# Fitting a helical minibinder to a DUF3231 family protein

How can a small protein cover a greasy surface while accommodating the charges scattered around it? That was the problem posed by this site on a DUF3231 family protein from Bacillaceae, where aromatic and aliphatic side chains lay among acidic and basic ones.

The target sequence: MKDKNPISSSEVGTLWLTYQEKTMILRVLEYFIEKSDDQQAKNIMGGLWQQLSYYVTKIKKIFQEQGVAIPIGFNQEDVNLEAPKLYDNGFDIMFIRILKEISMGMYTLNMNMAYQDEVMEIYEGLTSVTQKVYKLSTLYLLEKGILTLPPKVTMPTSTAFIKNKAI

The starting binder, 70 residues long: SLRERRRELFQGFLEEIVRAYQRYRRAGGDDSAAYWRFRQMIYFIVLVFSMQVVFLAELELEEEEEEERR

Every structure and effect described here came from comparing computer-predicted interfaces, and none was measured. Each candidate was judged against the best design so far, the parent sequence.

## Y21I

Replacing binder Tyr21 with isoleucine was predicted to weaken binding. The tyrosine had rested against target Phe91 and Met94 and hydrogen-bonded to the backbone of Asn89. Isoleucine offers neither ring nor hydroxyl, and either loss may have mattered, although this candidate could not be placed reliably.

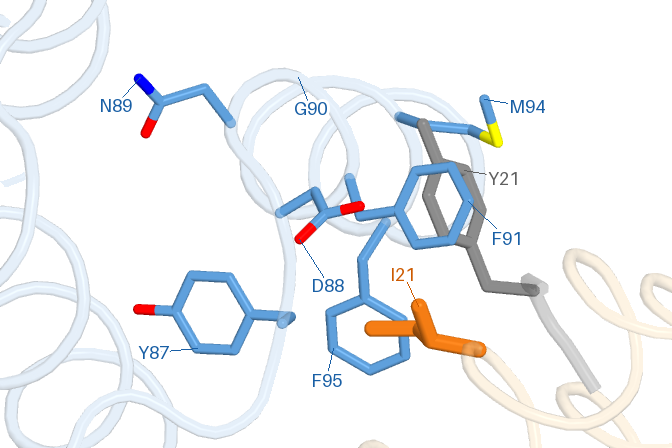
Y21I near target Asn89, Phe91 and Met94, with the old side chain gray, the new one orange and target residues blue. Only one of the repeated predictions is pictured each time, with dashes for its possible hydrogen bonds; the discussion ignores those that don't recur across predictions.

## V18I

The predicted effect of V18I was positive, and this candidate became the parent sequence. Like valine, the isoleucine in the binder's first helix touched target Leu86, Tyr87 and Phe91. Its extra carbon probably filled that hydrophobic patch better, even though binder Arg3 lost several contacts elsewhere.

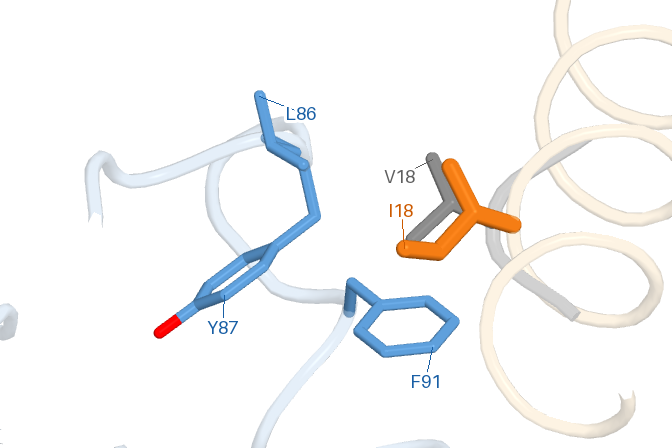
V18I beside target Leu86, Tyr87 and Phe91.

## L14I

With L14I, the binder was predicted to bind more weakly. Its Leu14 had leaned on target Phe91, while the variant's placement was uncertain. Isoleucine is equally large but branches nearer the backbone, which suggested that shape mattered here.

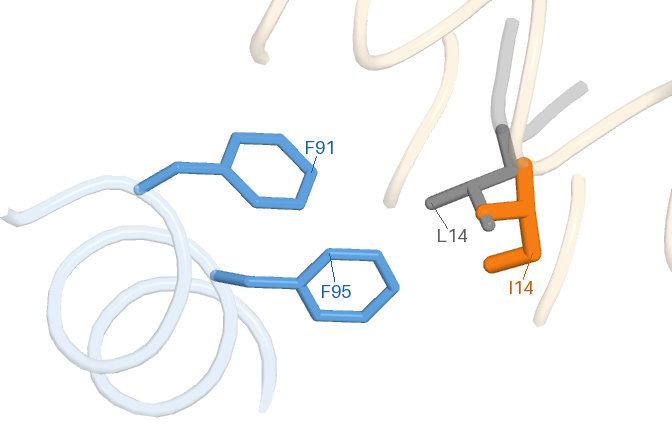
L14I with target Phe91 and Phe95.

## F38S

F38S was predicted to destabilize the complex severely. Phe38, in the binder's second helix, had covered target Met94 and Thr148. No dependable arrangement emerged with serine, presumably because a small polar group could not replace the ring's broad nonpolar surface.

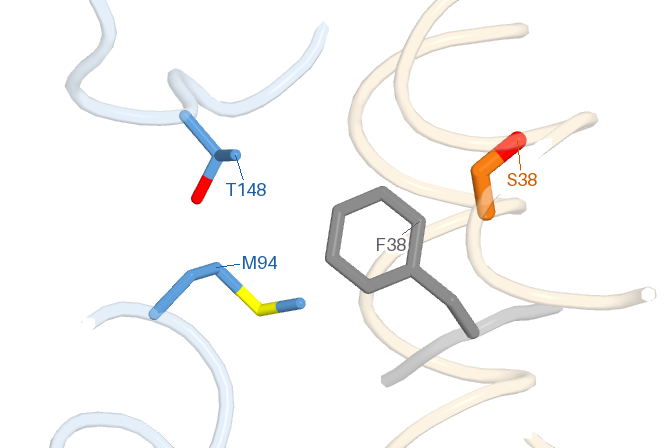
F38S laid onto the earlier design's pose, near target Met94 and Thr148.

## I42L

Exchanging binder Ile42 for leucine had a strongly negative predicted effect. The isoleucine had nestled among target Met94, Phe95, Ile98 and Leu99. The new binding mode was unresolved, but such close surroundings may leave little room to move a branch.

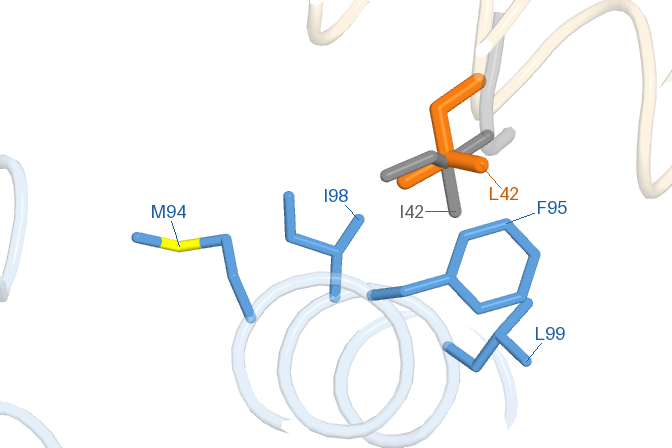
I42L among target Met94, Phe95, Ile98 and Leu99.

## I42V

Valine at the same position was also predicted to weaken binding, though less than leucine. It keeps isoleucine's branching but lacks a carbon, so it may have underfilled the same target pocket. With this placement uncertain too, that remained an inference.

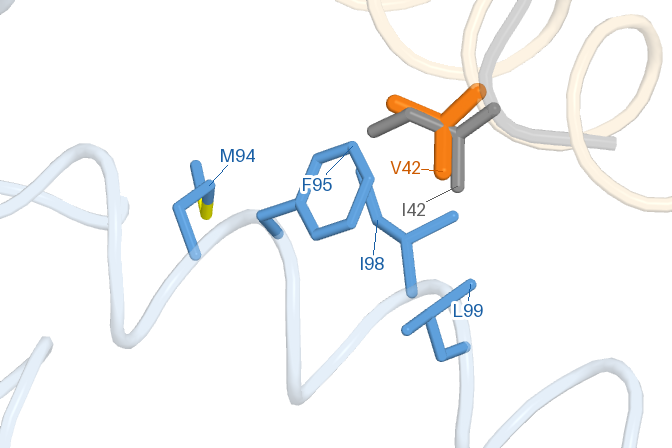
I42V among target Met94, Phe95, Ile98 and Leu99.

## L14A

The L14A candidate was predicted to bind far more weakly. Alanine removes most of the side chain that had reached target Phe91, and the model found no convincing fit. Nonpolar bulk apparently counted as well as shape.

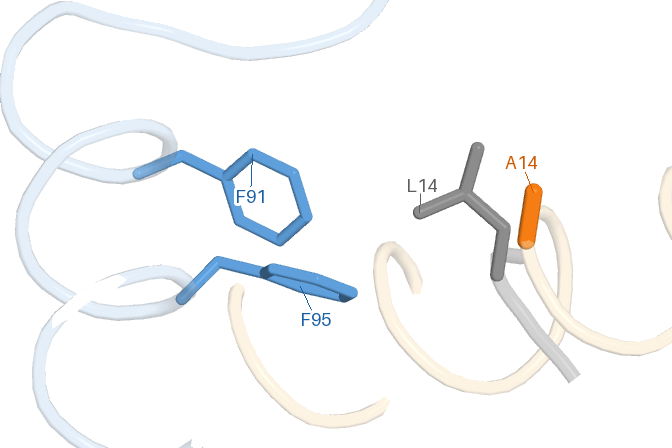
L14A with target Phe91 and Phe95.

## L14E

For L14E, the predicted effect was strongly negative. The binder could not be positioned with confidence, but a carboxylate beside target Phe91 would probably be costly to strip of water. Leucine therefore stayed, having outperformed every replacement.

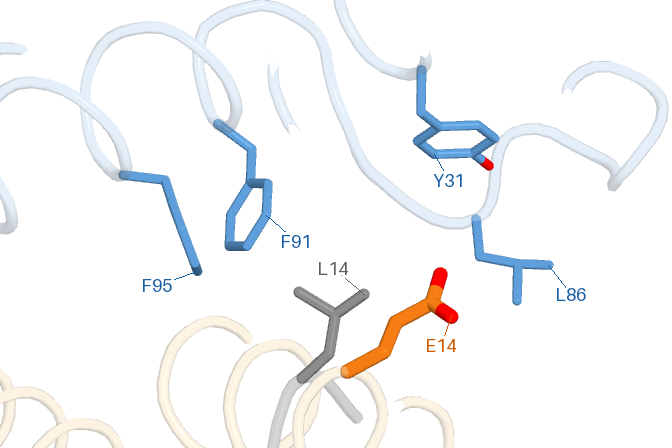
L14E laid onto the earlier design's pose, near target Tyr31, Leu86, Phe91 and Phe95.

## R7K

R7K left predicted binding essentially unchanged and was not kept. Binder Arg7 had only grazed target Glu77, whereas lysine hydrogen-bonded to that residue's backbone and touched Asp78. Either long, positive side chain seemed to suit this acidic edge.

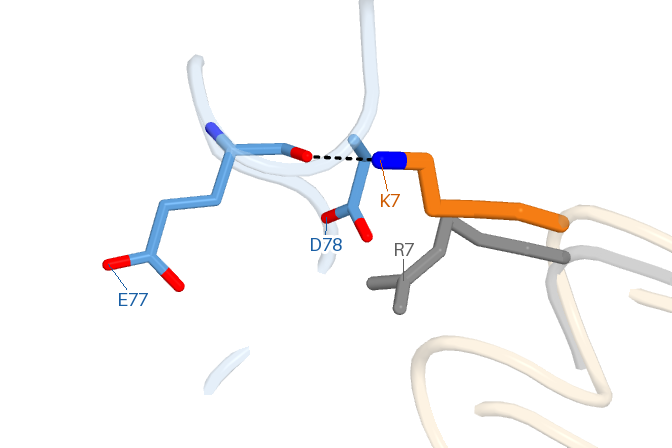
R7K beside target Glu77 and Asp78.

## V46Q

V46Q was predicted to destabilize the complex. Binder Val46 had touched target Ile102; glutamine kept that contact, reached Leu99 and hydrogen-bonded to Ser103. However, the binder shifted, and its Ile18 lost target Tyr87. The longer, polar side chain may have bought local contacts at the expense of overall fit.

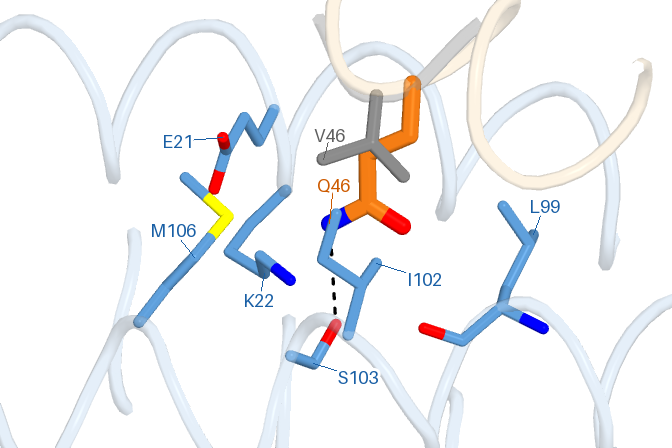
V46Q near target Leu99, Ile102 and Ser103.

## I17T

The predicted effect of I17T was about neutral, so the parent sequence stood. Threonine met target Phe91 and Phe95 just as isoleucine had. Its similar branching and remaining methyl group perhaps supplied enough contact.

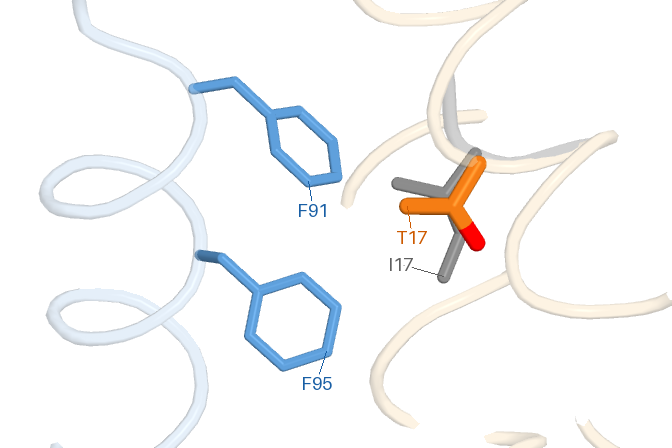
I17T against target Phe91 and Phe95.

## E60M

With E60M, the binder was predicted to bind much more tightly, making this the new parent sequence. Glu60, in its second helix, had lacked a consistent partner, whereas methionine's flexible, nonpolar side chain reached target Ile72.

The binder also settled differently: its Arg6 and Arg7 gained packing against target Asp78, and its Phe10 against Arg27, while its Leu14 left Phe91. The gain probably reflected both the new hydrophobic contact and this repositioning.

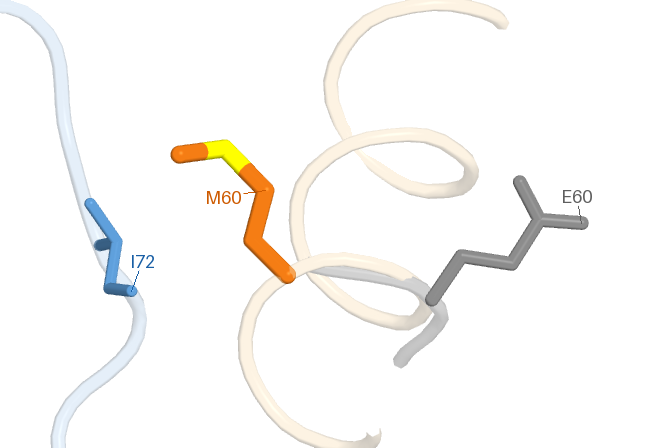
E60M near target Ile72, with the old binder laid onto the new pose.

## R39K

R39K was predicted to weaken binding sharply. Lysine preserved binder Arg39's contact with target Ile98 and its salt bridge to Glu101, so the local contacts did not explain the drop. Farther away, binder Phe10 lost target Arg27 and Phe74.

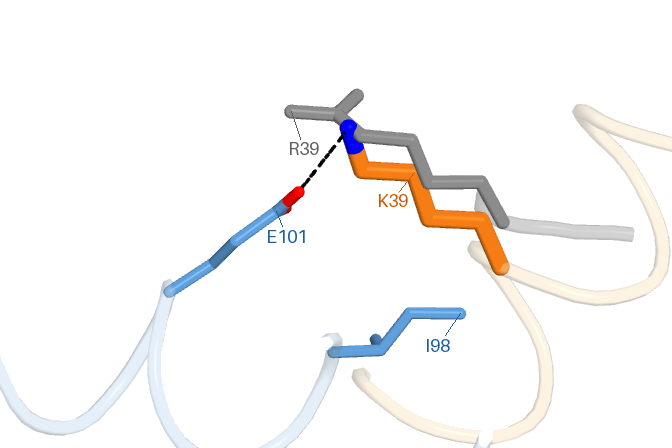
R39K with target Ile98 and Glu101.

## S50L

Putting leucine in place of binder Ser50 was predicted to destabilize the complex greatly. Serine had sat against target Glu21 and hydrogen-bonded to it. Leucine cannot make that bond and may have crowded the carboxylate, although no trustworthy structure emerged.

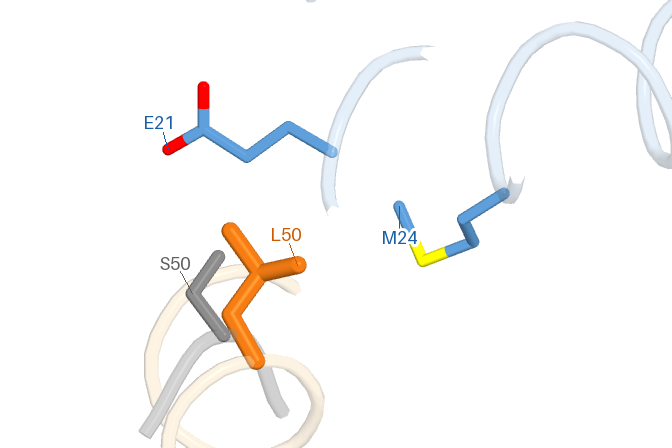
S50L near target Glu21 and Met24.

## R7T

The R7T substitution had a large negative predicted effect. In this parent sequence, binder Arg7 lay against target Asp78; threonine hardly reached it, and the binder moved. Since lysine had been tolerated in an earlier parent, length, positive charge or both probably mattered.

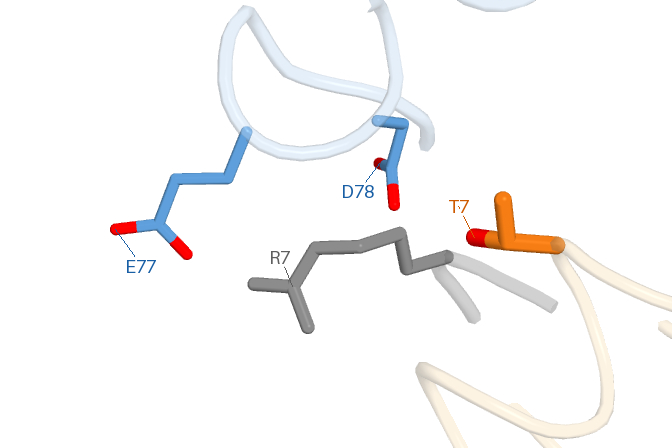
R7T beside target Glu77 and Asp78.

## Y35F

Much weaker binding was predicted for Y35F. Binder Tyr35 had hydrogen-bonded to target Arg97 and touched Thr148. The variant's position was doubtful, but removing only the hydroxyl pointed to that hydrogen bond as the likely cause.

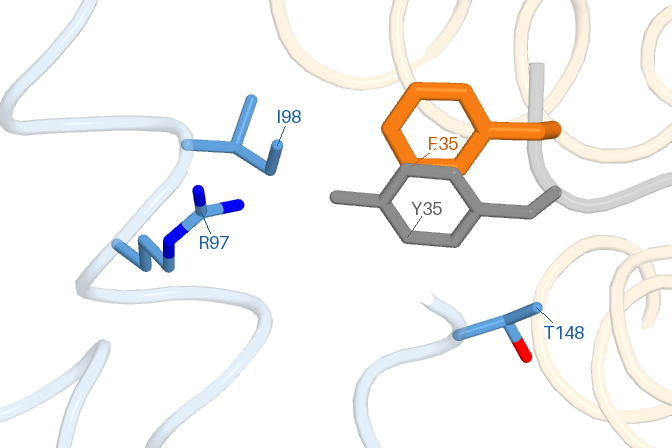
Y35F near target Arg97, Ile98 and Thr148.

## V53S

V53S was predicted to destabilize the complex markedly. Binder Val53 had fitted among target Gln20, Met24 and Phe74. Serine retained only Gln20, and the binder shifted, suggesting that valine's methyl groups had helped seat the second helix.

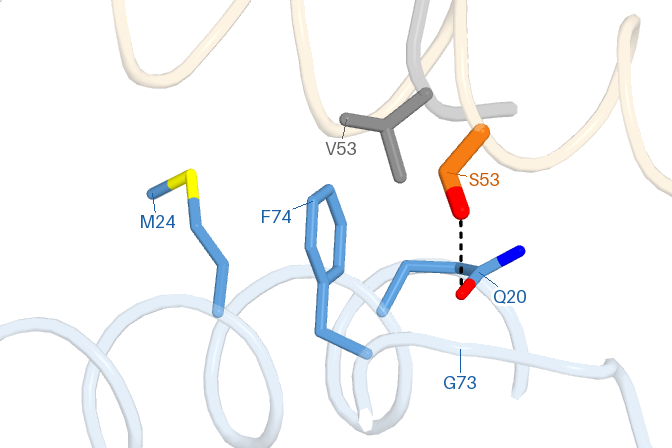
V53S with target Gln20, Met24 and Phe74.

## A57K

The A57K candidate was predicted to bind far more weakly. Binder Ala57 had tucked against target Trp16 and Gln20, whereas lysine found no lasting partner and the binder was displaced. A long, charged side chain probably could not fit where a methyl group had.

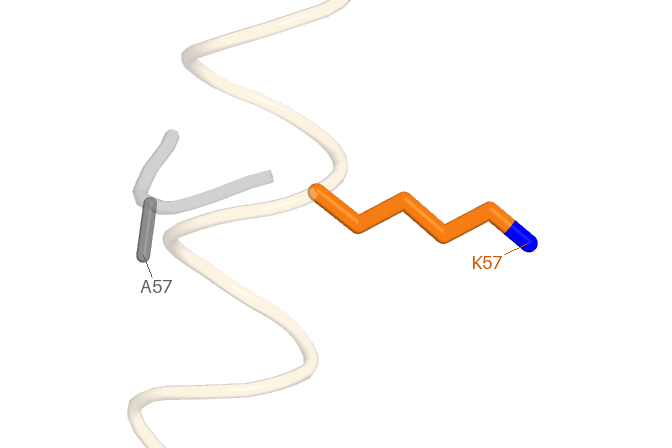
A57K, with the old binder laid onto the new pose and no target residue close enough to draw.

## What this target wants from a binder

The best design carried V18I and E60M. It had a confidently modelled interface and was predicted to bind much more tightly than the starting binder.

Its sequence: SLRERRRELFQGFLEEIIRAYQRYRRAGGDDSAAYWRFRQMIYFIVLVFSMQVVFLAELMLEEEEEEERR

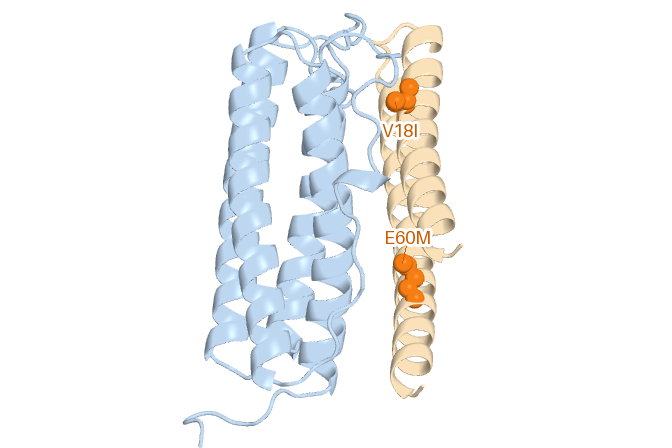
The whole final complex, with the target pale blue, the binder pale orange and the side chains that differ from the start as orange spheres.

The predictions favored closely fitted hydrophobic side chains. Binder Ile18 lay against target Leu86, Tyr87 and Phe91, and binder Phe38 and Ile42 covered the patch formed by target Phe91, Phe95 and Ile98. Binder Val46, Val53 and Met60 extended the interface to target Ile102, Phe74 and Ile72, respectively. Leucine was preferred at binder position 14, which finally faced target Tyr31, while position 17 tolerated threonine.

They also favored particular polar partners: binder Tyr21 near target Asp88, Tyr35 for target Arg97, Ser50 for target Glu21, and arginine rather than lysine at position 39 for target Glu101. Binder position 7 suited a long, positive side chain near target Asp78, and position 57 a small one beside target Trp16.

The predictions argued against shrinking or rebranching binder positions 14 and 42, putting polar groups at 14, 38, 46 or 53, and adding bulk at 50 or 57. Even the seemingly conservative I42L, R39K and Y35F carried large predicted costs.